Designing a nanobody against pyocin activator protein PrtN

The binder covers a largely hydrophobic patch on PrtN from Pseudomonadota, made of a helix near the start of the chain, the loop after it and part of a later helix. Every structure and binding effect here is computed rather than measured.

Target sequence: MECTTLKTVFLLMAQYDARAVIPIEWVARDFFSHLTADNLVRKISAGAIALPLVRMEDSVRSAKGISLLDLAAYIDRRVEAARKECRQLTGQGGR

Starting nanobody: DVQLVESGGGSVQAGGSLRLSCAASGRTSSIWIMAWFRQAPGKEREFVVAINPDSGDTSYADSVKGRFTISVDNAKDTVYLQMNSLKPEDTAVYYCAALEKPYDPVKLFSYWGLGTQVTVSS

A model of the two together, with the target as the first chain:
Amino acid sequence: MECTTLKTVFLLMAQYDARAVIPIEWVARDFFSHLTADNLVRKISAGAIALPLVRMEDSVRSAKGISLLDLAAYIDRRVEAARKECRQLTGQGGR
Amino acid sequence: DVQLVESGGGSVQAGGSLRLSCAASGRTSSIWIMAWFRQAPGKEREFVVAINPDSGDTSYADSVKGRFTISVDNAKDTVYLQMNSLKPEDTAVYYCAALEKPYDPVKLFSYWGLGTQVTVSS
């Protein structure tokens, strides 16, 4: 079952005061520290980062963010991909 | 739909304790997460604690860790918030909220109680 997804949701709720939509600047600071918020938006818009971008208006200057639940799901996908790669590199995933 | 009814609020001196209850009724099998929020006069609503009723897993805001404990009685579809070592800054209206699946990515919690007042005197 999705115990890992639930734990990630709960960690994000504690970290972000259970905000439904996390400001993009905070997502960049906390999960994409190698990127500015603008670079993160560009990569999301280009499809390089598989996160739905929430725009509060239909304006380029609109506030932007990521749904807490979508961020949790993204983190879980990245962790699972990393676990699979680890298994492959160590020979454990050959099963 | 889901209905949530809070109870157990009241007035207490600093250092005291209160126990809040939130009884859920209606389509409760769809509930994934139940939570408590609070709102002091003139301030924004803030997260207090969440629980998954099925697993018992919890998440607490830093401001209440070690003082507040959430629990659930699944036979009664009721969650409880035990609030110990209360401080004047805990004074607020406390709201019970529920998140069901499928979820609303913009709202997160779709069902809310009317709230119960907690007042902590110094």

Numbering runs sequentially along each chain, without an antibody scheme. Mutations are always in the binder, and each variant is compared with the baseline, the best design so far.

If Asn52Phe were made in CDR2, would binding suffer? Prediction: yes, severely. Asn52 rests against target Leu6, whereas the variant finds no reliable binding pose. A bulky ring may not fit here.

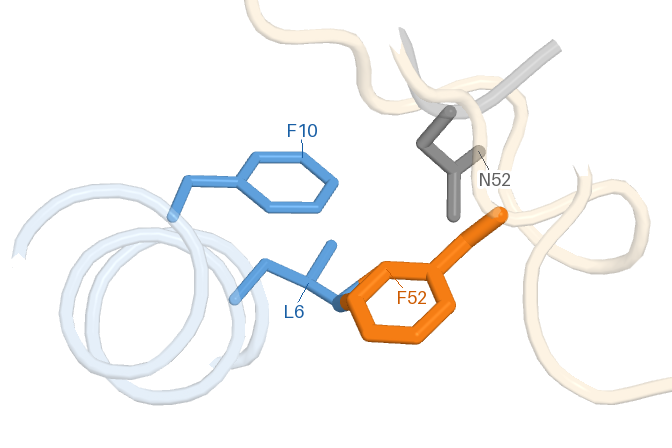
Asn52Phe near target Leu6 and Phe10, with the old side chain gray, the new one orange and target residues blue. Here and below, any dashes link polar atoms that lie close in one sampled model; some don't hold up in repeat predictions, and the text doesn't count them.

Would Tyr103Glu in CDR3 compromise the binder's hold? Prediction: yes, it would likely loosen. The tyrosine lies against target Leu69, but glutamate makes no lasting contact, probably because a charged group suits leucine poorly.

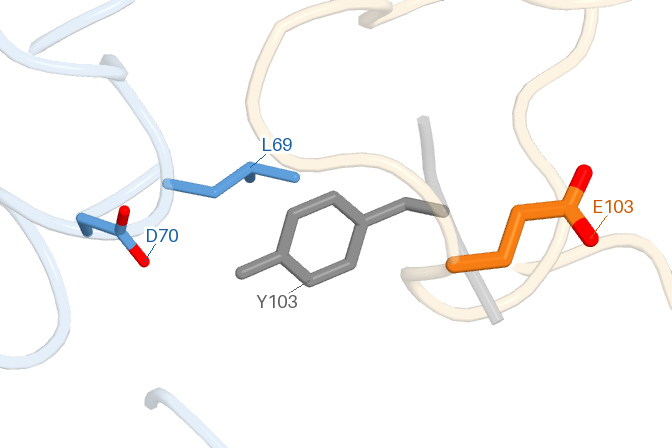
Tyr103Glu near target Leu69 and Asp70.

Is Trp32Pro in CDR1 a favourable change? Prediction: no, it is unfavourable. Tryptophan covers target Leu6, which proline only grazes. Binder Ile33 gains contact with target Met13, but apparently too little to replace the broad ring.

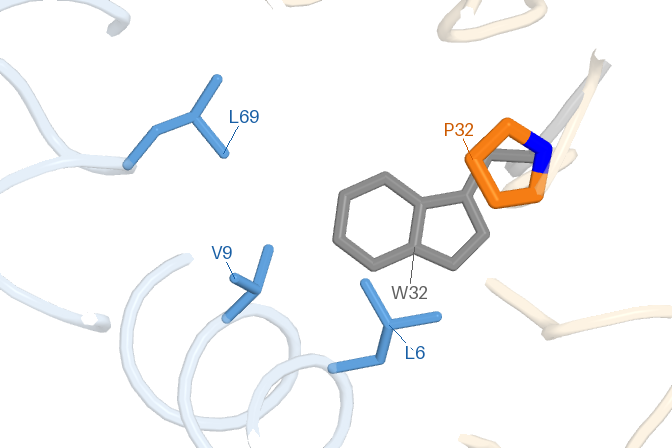
Trp32Pro near target Leu6, Val9 and Leu69.

With Phe109Tyr in CDR3, would binding suffer? Prediction: yes, badly. Phe109 sits against target Met13, and adding a hydroxyl leaves no dependable pose. The site may lack room or a partner for that polar group.

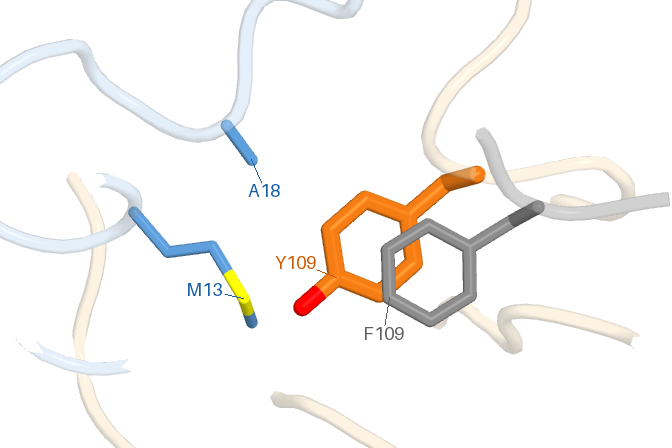
Phe109Tyr near target Met13 and Ala18.

Would Leu108Gln in CDR3 weaken the hold? Prediction: yes, greatly. Leucine nestles among target Met13, Ala18, Ala20 and Leu69, while the glutamine variant has no convincing placement. These nonpolar side chains probably offer an amide little in exchange for the water it sheds.

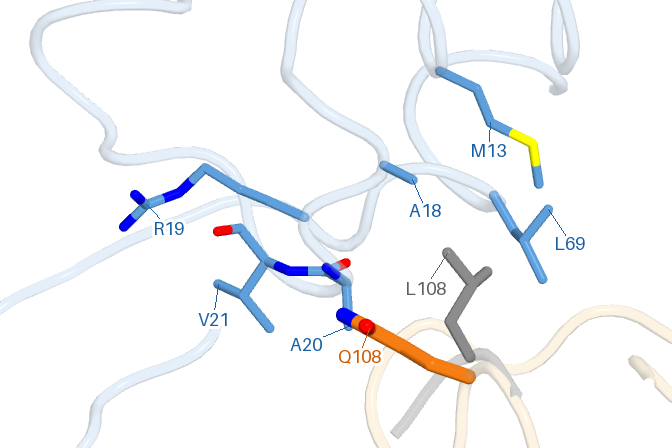
Leu108Gln, overlaid on the earlier design's pose, near target Met13, Ala18, Ala20 and Leu69.

Does Pro105Trp in CDR3 favour binding? Prediction: no, it works against it. Proline brushes target Ala20, Val21 and Ser67, and the much larger tryptophan brushes only Ser67. Such faint contacts explain little, though proline may help shape the loop.

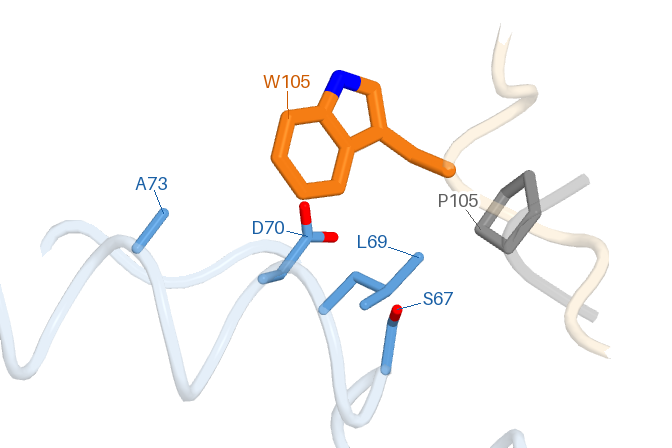
Pro105Trp near target Ser67, Leu69 and Asp70.

If Ser59Asp were made in CDR2, would binding suffer? Prediction: yes, sharply. Serine touches target Phe10 and hydrogen-bonds to its backbone, whereas aspartate yields no trustworthy pose. Burying a charge beside that ring is probably costly.

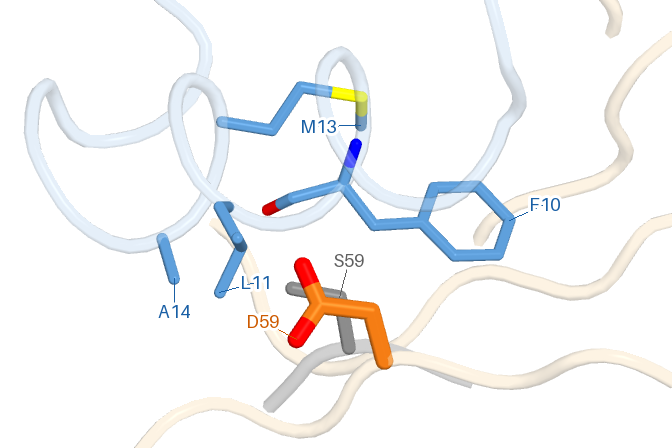
Ser59Asp near target Phe10, Leu11, Met13 and Ala14.

Would Leu108Asp compromise the hold? Prediction: yes, severely. No credible pose remains to replace leucine's contacts around target Met13 and Leu69. As with glutamine, the likely trouble is a polar group where hydrophobic surface is needed, this time with a full charge.

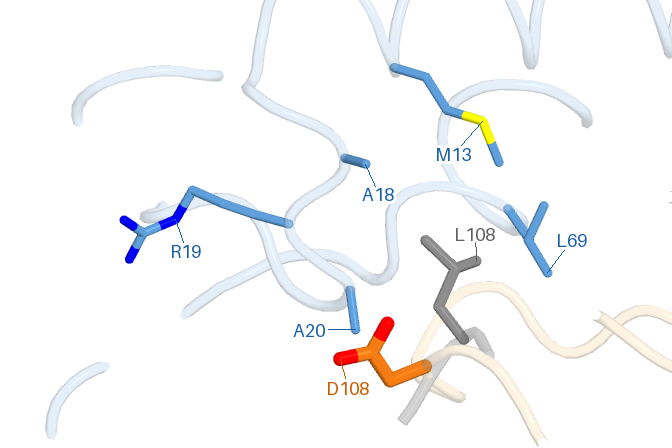
Leu108Asp, overlaid on the earlier design's pose, near target Met13, Ala18, Ala20 and Leu69.

Is Asn52Pro a favourable change? Prediction: no, it is unfavourable. Proline gives up asparagine's contact with target Leu6 and only skims Phe10. Binder Ser59 gains contact with target Leu11 but loses its hydrogen bond to Phe10, suggesting that CDR2 shifts.

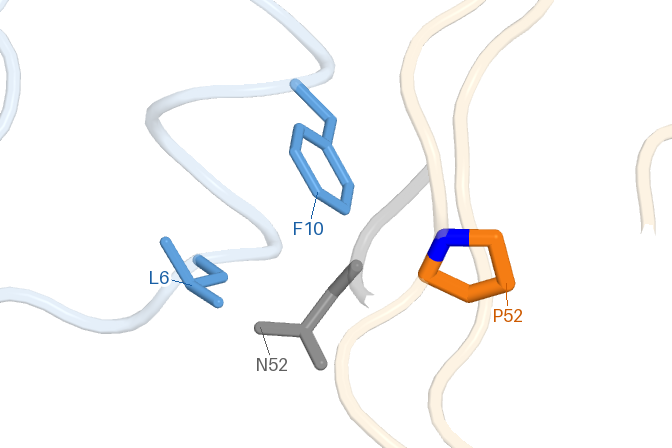
Asn52Pro near target Leu6 and Phe10.

With Ala50Ile in CDR2, would binding suffer? Prediction: yes, heavily. Alanine's methyl group meets target Phe10, but with isoleucine the binder has no well-defined pose. Both are hydrophobic, so crowding is the likelier cause.

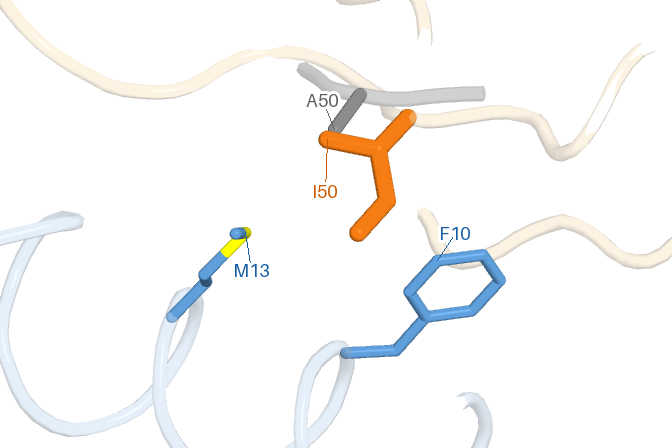
Ala50Ile near target Phe10 and Met13.

Would Phe109Met loosen the hold? Prediction: yes, drastically. The ring that meets target Met13 becomes a flexible chain, and no reliable pose emerges. Hydrophobicity alone appears insufficient here.

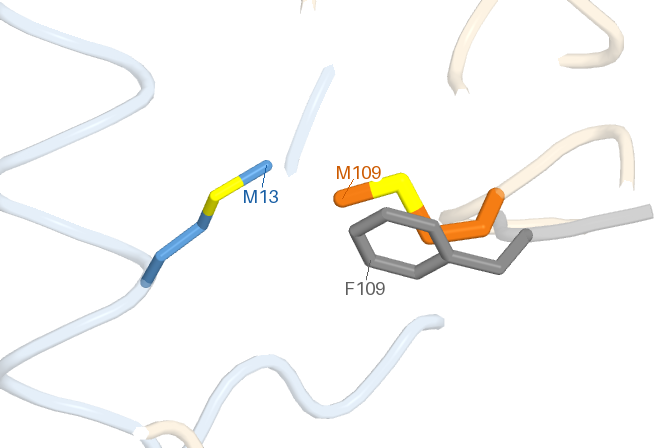
Phe109Met near target Met13.

Is Phe109Val good for binding? Prediction: no, it is strongly unfavourable. Again the binder has no dependable placement. Valine may be too short to reach target Met13 or to support CDR3 as the ring does.

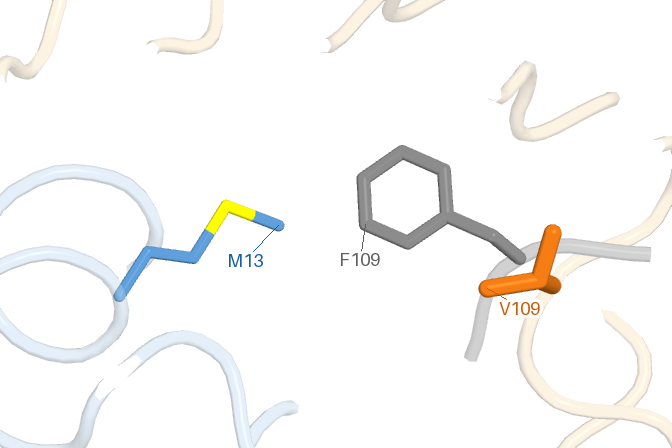
Phe109Val, overlaid on the earlier design's pose, near target Met13.

If Ser59Val were made, would binding suffer? Prediction: no, it would improve. Valine keeps the contact with target Phe10 while giving up serine's backbone hydrogen bond. A compact nonpolar group against the ring seems worth more than that bond. Ser59Val is carried forward into the baseline.

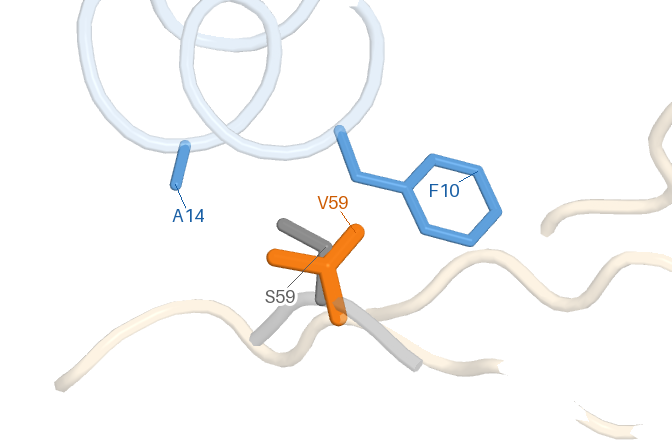
Ser59Val near target Phe10 and Ala14.

Would Phe109Tyr compromise the hold now that Val59 is present? Prediction: yes, greatly, as before. Phenylalanine still meets target Met13, and tyrosine still gives no convincing pose. Taken together, the substitutions here suggest a need for phenylalanine's particular shape and nonpolar tip.

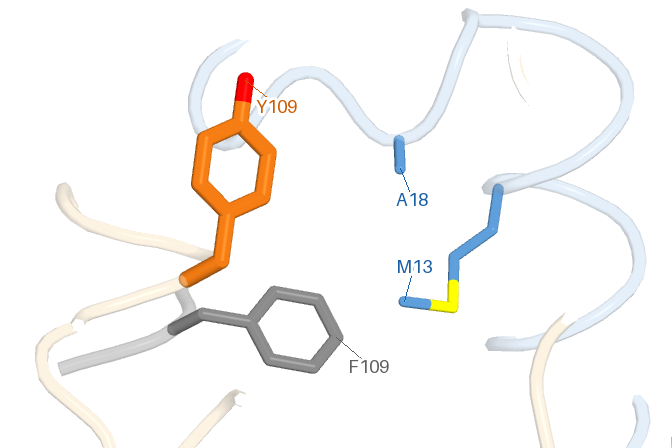
Phe109Tyr on the Val59 baseline, near target Met13 and Ala18.

Is Leu108Tyr a favourable change? Prediction: yes, it is favourable. Tyrosine retains leucine's contacts with target Met13, Ala18, Ala20 and Leu69, adds Arg19 and hydrogen-bonds to the Ala18 backbone. Unlike glutamine or aspartate, it offers a broad hydrophobic face along with its polar group, which probably explains the difference. Leu108Tyr joins Ser59Val in the baseline.

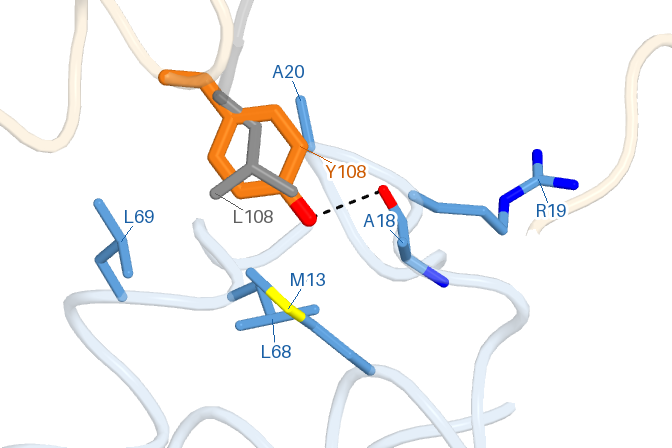
Leu108Tyr near target Met13, Ala18, Arg19, Ala20 and Leu69.

With Val59Phe, would binding suffer? Prediction: yes, severely. Valine fits against target Phe10, but phenylalanine leaves no credible pose. The space seems to welcome a nonpolar side chain only if it is small.

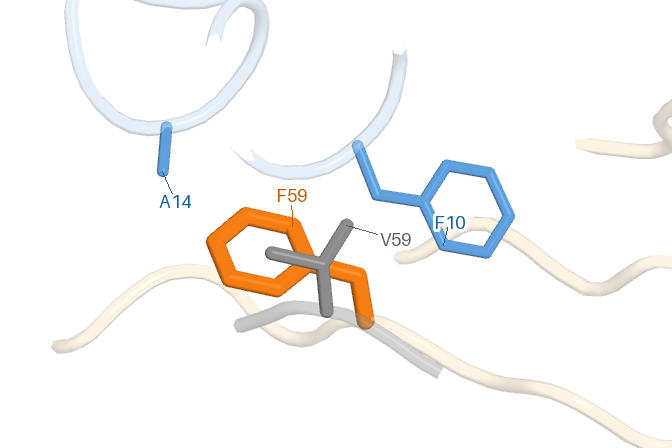
Val59Phe near target Phe10 and Ala14.

The best design overall carries Ser59Val/Leu108Tyr. It is predicted to bind far better than the starting nanobody, although its modelled interface is only moderately certain.

Final nanobody: DVQLVESGGGSVQAGGSLRLSCAASGRTSSIWIMAWFRQAPGKEREFVVAINPDSGDTVYADSVKGRFTISVDNAKDTVYLQMNSLKPEDTAVYYCAALEKPYDPVKYFSYWGLGTQVTVSS

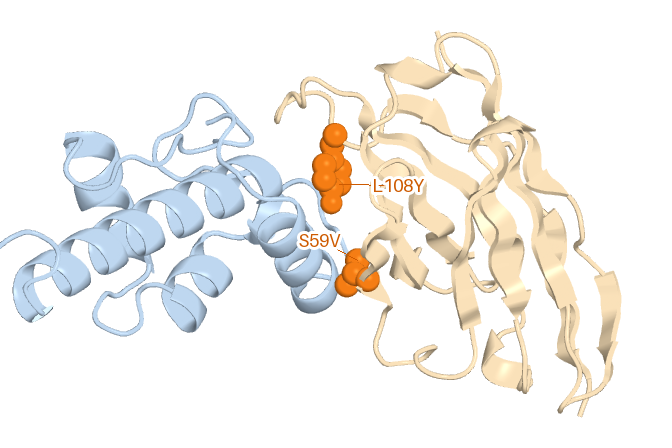
The final complex, with the target pale blue, the binder pale orange and the side chains changed from the start shown as orange spheres.

The predictions favour a binder that covers the target's hydrophobic patch with closely fitted side chains. Around target Leu6 and Phe10, that means a broad Trp32 beside Ile33, a tiny Ala50, a modest Asn52 and a compact, nonpolar Val59. Around target Met13, the adjoining loop and Leu69, they favour aromatic rings: Tyr103, Phe109 and Tyr108, which also makes a backbone hydrogen bond.

Other contacts in the final model go untested by mutation. Framework Phe37 and Phe47 lie against target Ala18, Phe47 also meets Met13 and forms a backbone hydrogen bond with Asp17, and binder Asp57 makes a salt bridge with target Lys7.

The predictions argue against bulk at binder positions 50, 52 and 59, negative charge at 59, 103 and 108, glutamine at 108, and proline at 32 or 52. They also favour keeping Pro105 over tryptophan and leaving Phe109 alone, since even its closest aromatic relative fares much worse.